User: A glycine, with no side chain to cover its backbone, sits midway along a strand in the binding site of an ACT domain-containing protein from the Terrabacteria group. I have a 65-residue minibinder for that site.

Target: MVDERWVFVIKVHDKPGALTAIASVFSSRGVSVDTTLGSSAAGLLEAPSTIVLSFHATERKKETLLRTLARLQQVVQVEAYPYTARELRSIAIVRVSPDEKMADLPREVHTEIISESGDSKTVLLTGATRAVDRAVHSLQERGTLKDVVSAVMAV

Starting binder: MSEFEKAKKEAFELAKKYGVDKLAVLTRETEEGEPFAFMLASDNLELAAEVQKILDEAVKREASQ

Predicted complex (target, then binder):
């Protein structure tokens, strides 16, 4: 069976303990996480916190992880999505050559220059998961991509 | 320097100990400049767990001032 890419959207209590417990589950099953998004609202929201993970696994192993996470005391709810689900968006922070022009990237990707220096530009990319992937690959193919950090979120 | 800004520096120092692992922190602030929300992203789940702890504790400390 071939590995596929999955996204778990996990609603949790007690974020510090929850993320540690989730990390232990993935580690014990030998599954590396590709991206992690953690978030918090500084005392403004009473709702459970959300953690979003992406990873590669067979469908069988994804189902095992899903069931195991759902039983954790700290987990309120976990939902699984295929990486290409329409509910998902990617966020990427890229560092590129200072001469790189963002207008050359695919139209479906939103770009925002966060900072500039003589050595590089830091740019925020957002969009559908595959659109952001294509934009990052385009920067890599041009030879201007210096660094990338990305995450997935559900909308 | 705020408690949250000190915590962000601690988090990036921790990322260095994990080697070349990637870490990003995005912050939203009130008009008064106080952090009220953050997102963190990483490709290392164990680093993300430790960073989440550091940042959550700093938010609690500032809220209690």
């Amino acid at each position: 069976m071939v590995d596929e890419r999955w996204v778990f959207v996990i609603k949790v209590h007690d974020k510090p303990g929850a993320l540690t417990a989730i990390a232990s589950v993935f580690s014990s099953r030998g599954v590396s996480v590709d991206t992690t998004l953690g978030s918090s609202a500084a005392g403004l929201l009473e709702a459970p916190s959300t953690i979003v993970l992406s990873f590669h696994a067979t469908e069988r192993k994804k189902e095992t992880l899903l069931r195991t996470l759902a039983r954790l005391q700290q987990v309120v709810q976990v939902e699984a999505y295929p990486y290409t689900a329409r509910e998902l968006r990617s966020i990427a922070i890229v560092r590129v050559s200072p001469d790189e022009k963002m207008a050359d990237l695919p139209r479906e990707v939103h770009t925002e220059i966060i900072s500039e220096s003589g050595d590089s530009k830091t740019v925020l990319l957002t969009g559908a998961t595959r659109a952001v992937d294509r934009a990052v690959h385009s920067l890599q193919e041009r030879g201007t991509l210096k660094d990338v950090v990305s995450a997935v979120m559900a909308v | 320097m705020s408690e949250f800004e000190k915590a962000k520096k601690e988090a990036f120092e921790l990322a260095k100990k994990y080697g070349v692992d990637k870490l990003a922190v995005l912050t939203r602030e009130t008009e008064e400049g106080e952090p009220f929300a953050f997102m963190l992203a990483s490709d290392n789940l164990e680093l993300a767990a430790e960073v989440q702890k550091i940042l959550d504790e700093a938010v609690k400390r500032e809220a209690s001032q």

In the binder, Q52 touches target L19, while D56 forms a salt bridge with target K15 and a hydrogen bond with target S40. What does Q52T with D56S do?

Expert: All structures and binding changes here are computational predictions, not observations. This mutant is expected to reduce affinity relative to the starting design, our reference for now. It has no reliable placement, perhaps because threonine and serine are short and less suited to the binder's helix.

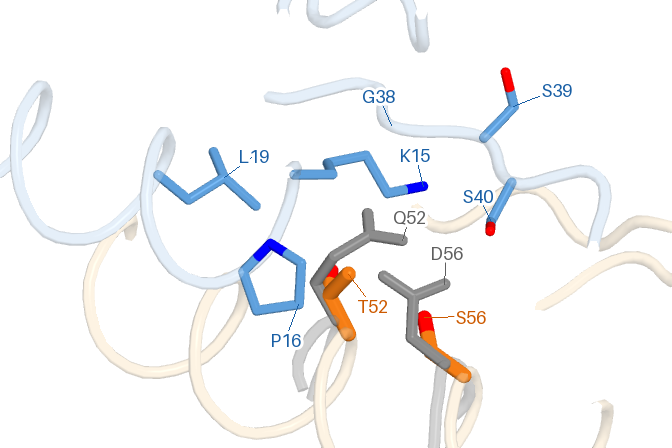
Q52T and D56S near target K15, L19 and S40, with old side chains gray, new ones orange and target residues blue. The close-ups each come from a single predicted structure, whose polar contacts are dashed; a bond that most other predictions lack is treated as absent in the text.

User: And F36L? The phenylalanine contacts target L44, and its backbone bonds to target A42.

Expert: Predicted affinity hardly changes. Leucine keeps the backbone bond but loses the L44 contact, which therefore seems dispensable.

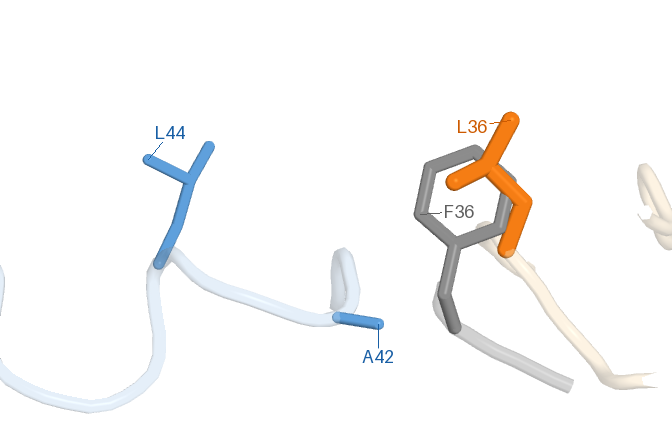
F36L beside target A42 and L44.

User: What about S42T, Q52A and D56Q? S42 pairs with the backbone of target T36; the other two reach target L19, K15 and S40.

Expert: The predicted effect is neutral. Binder T42 keeps the pairing and adds a hydrogen bond to T36, A52 only grazes the target, and Q56 meets target P16. The salt bridge appears inessential, at least in this combination.

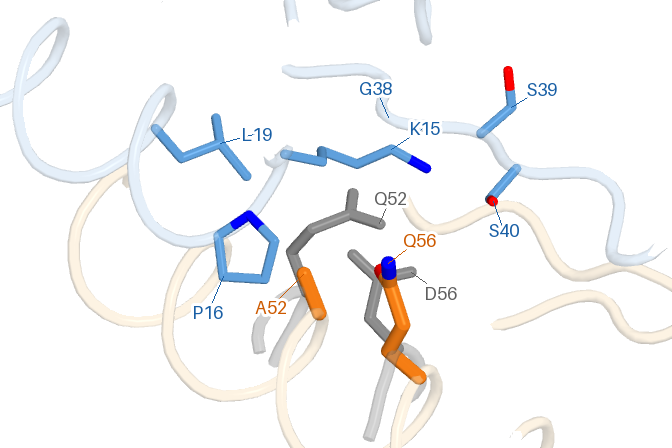
Q52A and D56Q near target K15, P16 and L19.

User: Consider L40N, A48F and A49G. L40 lies against that glycine, target G38, and bonds to its backbone; the alanines touch target T36 and L19, respectively.

Expert: Affinity is expected to fall, and the binding mode becomes uncertain. A lost hydrophobic side chain, a crowding ring or a helix-loosening glycine could each be responsible.

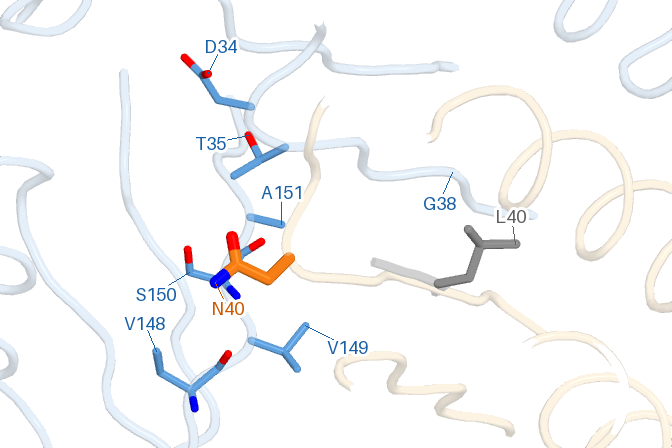
L40N overlaid on the reference pose, near target G38 and V149.

User: M39 rests against target L37. How does M39P fare?

Expert: Its predicted effect is negative, with no dependable pose. Proline lacks a backbone NH and probably distorts the binder strand that pairs with the target.

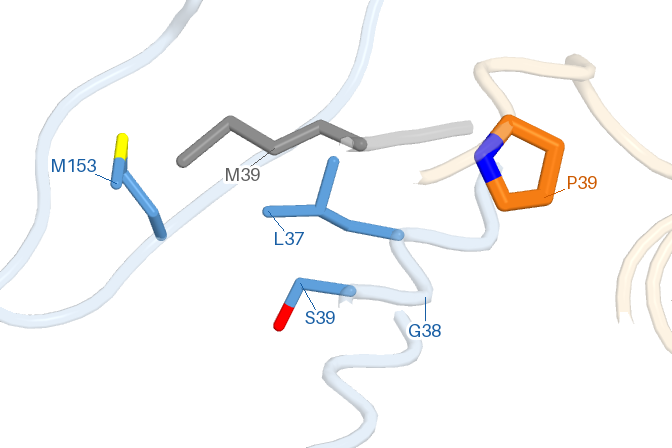
M39P overlaid on the reference pose, near target L37 and G38.

User: How about R28I, P35Y and A37P? R28 has no steady partner, P35 brushes target A42, and A37 skims target S40 through A42.

Expert: Little change in affinity is expected. Binder I28 and Y35 make no lasting contact, and P37 skims target G38 through S40. Backbone bonds to target A42 and S40 disappear while binder M39 gains one to target G38, possibly offsetting the loss.

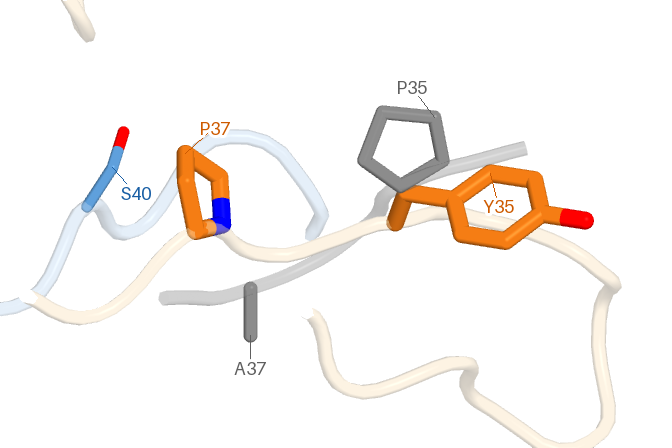
A37P and P35Y near target S40, with the old binder overlaid on the new pose.

User: What does L40K do alone, replacing the leucine against target G38?

Expert: It is expected to reduce affinity, and the complex cannot be placed with confidence. Backbone pairing is possible for either residue, so the likely problem is a charge where a hydrophobic side chain fits.

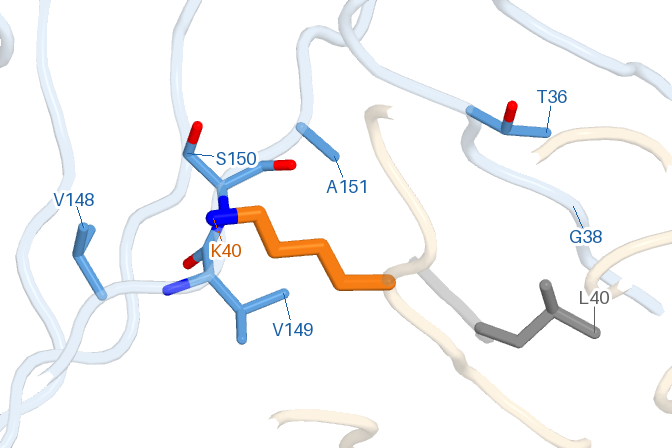
L40K overlaid on the reference pose, near target T36, G38 and V149.

User: Take A24G, L26E and L40E, whose original residues touch target V149, I93 and G38, respectively.

Expert: The predicted effect is negative, and no clear pose emerges. Glycine removes packing and the glutamates bring charge to nonpolar surfaces, though their shares cannot be separated.

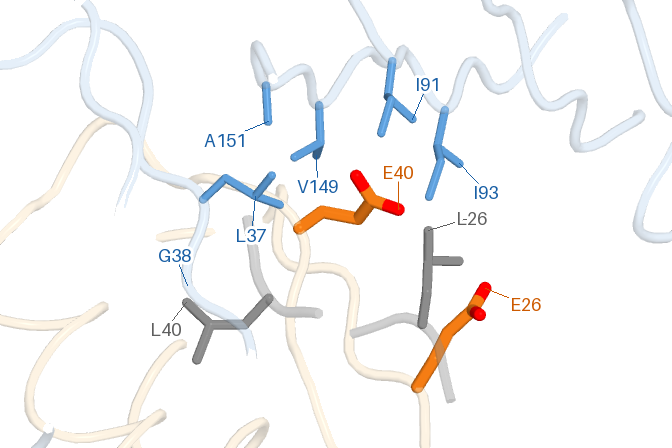
L40E and L26E overlaid on the reference pose, near target G38, I93 and V149.

User: And E32T, P35Y and M39L? E32 has no steady contact, P35 brushes target A42, and M39 meets target L37.

Expert: This mutant is expected to enhance affinity greatly and becomes the reference. Binder L39 nestles among target L37, I91, S150 and A151, Y35 lies against target A41, and T32 grazes target A42 and L44. The pose shifts: binder E34 now pairs with target A42, and binder F36 with target S40. Leucine filling a largely hydrophobic patch is a plausible cause, but it is not isolated.

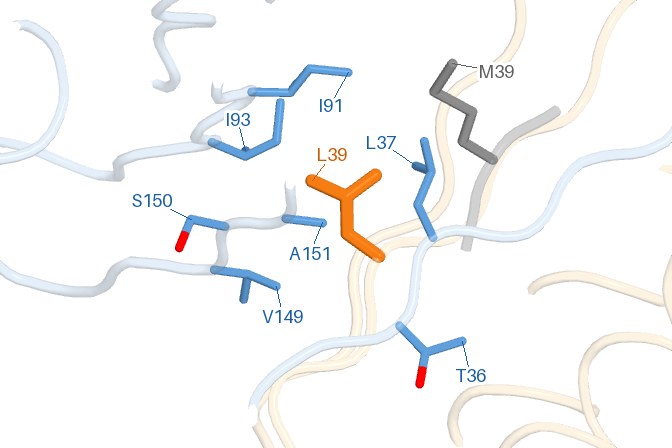
M39L among target L37, I91 and A151, with the old binder overlaid on the new pose.

User: F36 now both leans on target S40 and bonds to its backbone. What about F36H?

Expert: A large drop in affinity is predicted, with no trustworthy pose. Since leucine is tolerated in the earlier pose, hydrophobic character may matter more than a ring.

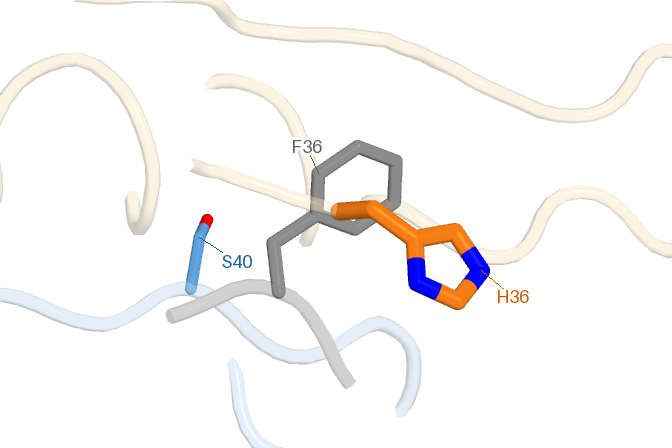
F36H overlaid on the reference pose, beside target S40.

User: A24 sits against target I93 and V149. What happens with A24L?

Expert: The predicted effect is strongly negative, and the placement becomes unreliable. The space probably has room for a methyl group but not for leucine.

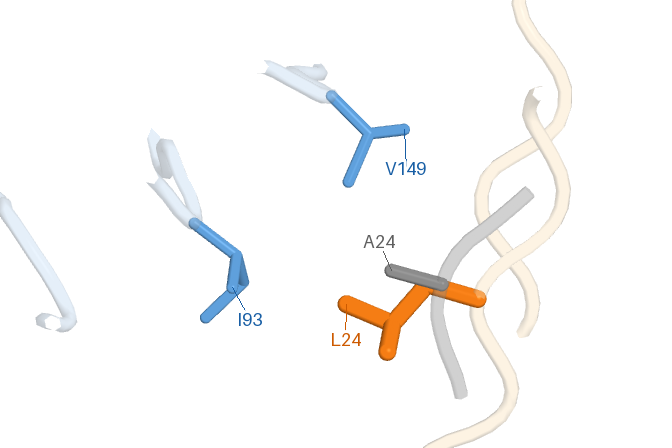
A24L beside target I93 and V149.

User: What of Y35P, A41V and D43N? Y35 contacts target A41, binder A41 grazes target D34, T35, V149 and S150, and D43 touches target S32.

Expert: Together they are expected to reduce affinity sharply. Binder V41 meets target V149 through A151, but P35 loses contact and N43 only skims target V33 through T35. The pose shifts and binder E34 and F36 lose their backbone bonds, suggesting that the favorable strand alignment is undone.

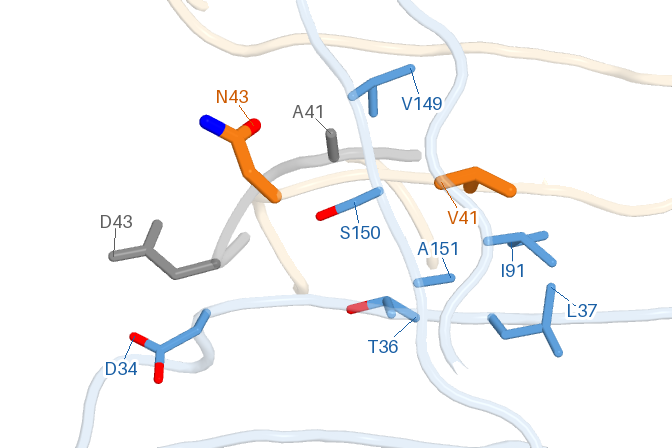
A41V and D43N near target D34, V149 and S150, with the old binder overlaid on the new pose.

User: And A41E alone, at that lightly touching alanine?

Expert: The predicted effect is positive, making this the new reference. Glutamate reaches target T35, V149 and S150 and hydrogen bonds to S150, while binder K22 gains a bond to the backbone of target V148. A long side chain with a polar tip seems to suit this partly polar spot.

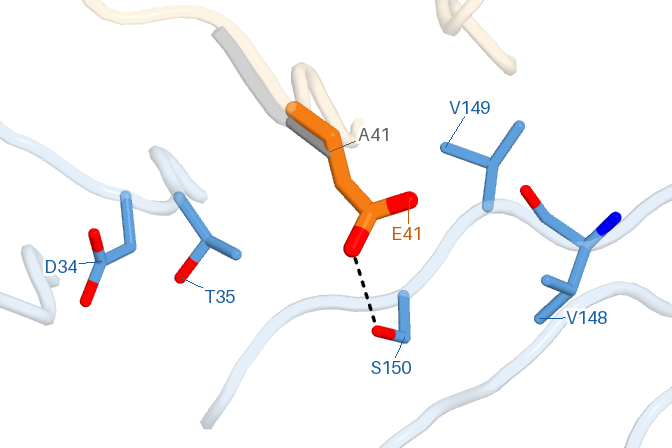
A41E near target T35, V149 and S150.

User: T27 makes no steady contact with the target. What does T27G do?

Expert: It is expected to reduce affinity greatly, leaving no convincing pose. Target contacts do not explain this; replacing a strand-favoring threonine with flexible glycine may weaken the binder's own sheet.

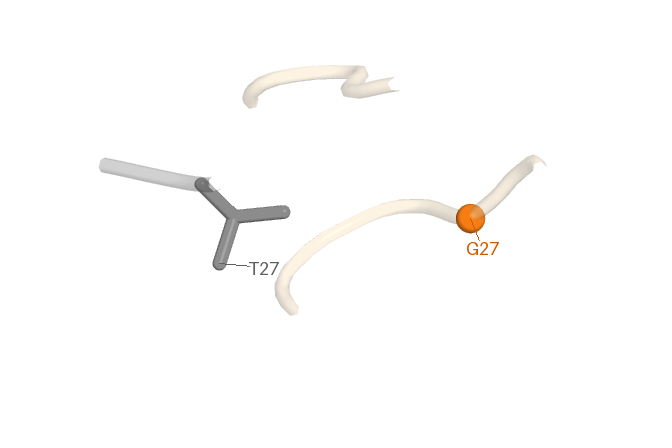
T27G overlaid on the reference pose, with no target residue close enough to draw.

User: How do L26N, L39F and E46V fare? L26 touches target I93, L39 meets target L37, I91 and V149 through A151, and E46 brushes target T20 and A23.

Expert: Predicted affinity falls steeply. Binder N26 and V46 have no steady contacts, and F39 loses target V149 and S150, as does binder E41. Binder A24 also leaves target I93. A polar residue at 26, a bulky ring at 39, or both may disrupt this hydrophobic face.

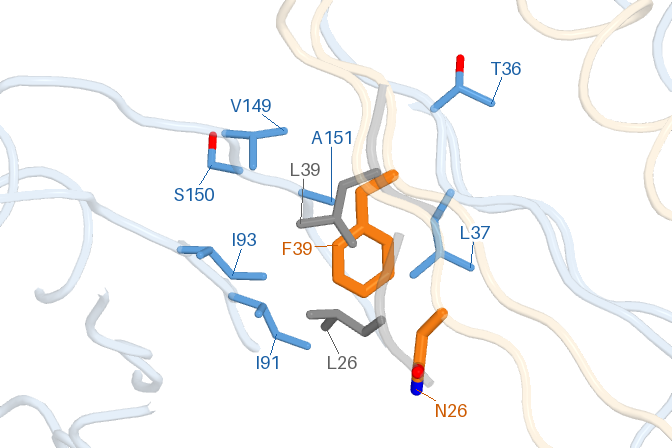
L39F and L26N near target L37, I91, I93 and V149.

User: What about L26I, at the leucine against target I93?

Expert: No appreciable change in affinity is expected. Isoleucine keeps that contact, so either branched hydrophobic shape appears adequate.

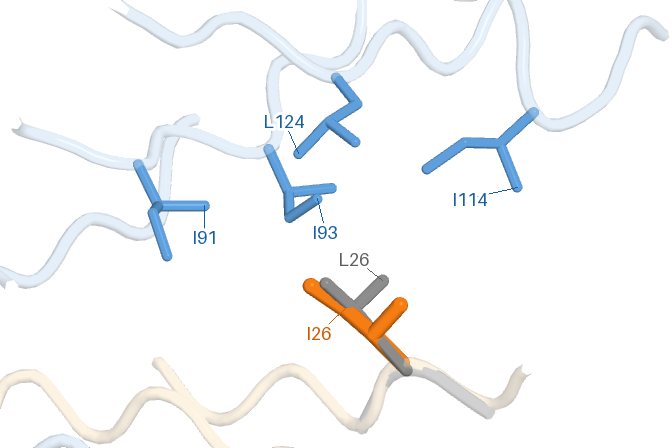
L26I near target I91, I93 and I114.

User: Consider E34P with A37L. E34 bonds to the backbone of target A42, and A37 skims target L37 through S39.

Expert: The pair is expected to enhance affinity and is carried forward as the reference. Binder P34 gives up the backbone bond, but the new leucine settles against target L37, and binder V59 and K60 reach target L45. The added packing probably outweighs that loss and binder E41's lost contact with target T35, though neither substitution is isolated.

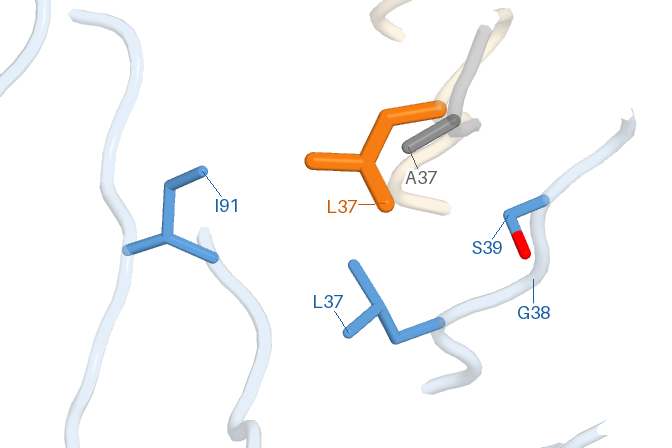
A37L near target L37, S39 and I91.

User: T32 grazes target A42. What does restoring glutamate with T32E do?

Expert: The predicted effect is neutral. Glutamate makes no steady contact, suggesting that this loop position contributes little. The reference keeps threonine.

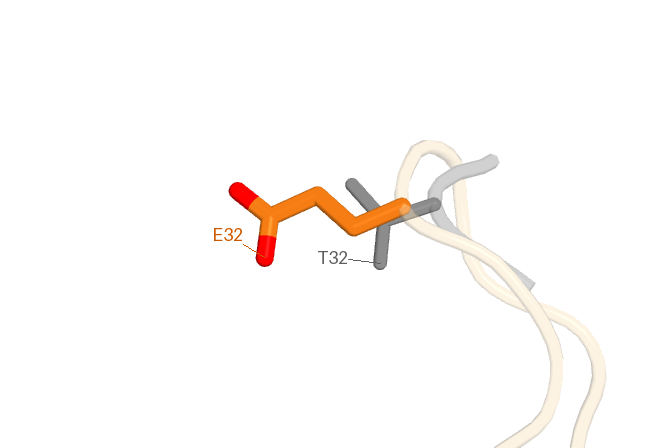
T32E, with no target residue close enough to draw.

User: And L40K with D43A? L40 now pairs with the backbone of target T36, and D43 touches target S32.

Expert: The predicted effect is strongly negative. Binder K40 keeps the pairing and lies against T36, but binder A48 loses that residue and A43 only brushes target S32 and V33. This fits the earlier results for polar residues at 40, although D43A may contribute.

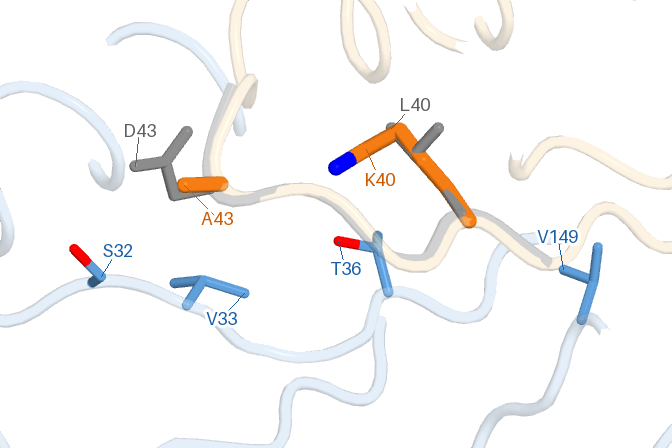
L40K and D43A near target S32, V33 and T36.

User: Which design is best overall?

Expert: The one carrying E32T, E34P, P35Y, A37L, M39L and A41E. It has a confidently modelled interface and is expected to bind far better than the start.

Final binder: MSEFEKAKKEAFELAKKYGVDKLAVLTRETETGPYFLFLLESDNLELAAEVQKILDEAVKREASQ

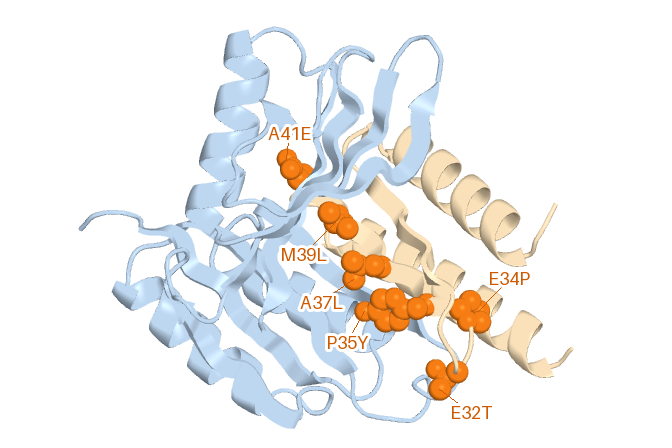
The final complex, with the target pale blue, the binder pale orange and side chains that differ from the start as orange spheres.

User: So what does this target want from a binder?

Expert: The predictions favor a strand whose positions 36, 38, 40 and 42 pair with the backbone of target S40, G38, T36 and D34. Binder positions 36 and 40 do best with hydrophobic side chains. Leucines at 37 and 39, each introduced alongside other substitutions, cover target L37, with 39 also reaching target I91 and V149 through A151. Target I93 suits a small alanine at binder 24 and leucine or isoleucine at 26, while glutamate at 41 supplies hydrogen bonding to target S150.

Around that core, binder K22 and R28 form salt bridges with target D147 and E112, Y35 lies against target S39 and A41, and the second helix covers target P16, L19 and L45.

The predictions disfavor bulk at binder 24, glycine at 27, histidine at 36, proline at 39 and lysine at 40. Less certainly, since they come only in combinations, they also argue against polar residues at 26, phenylalanine at 39, and threonine at 52 together with serine at 56.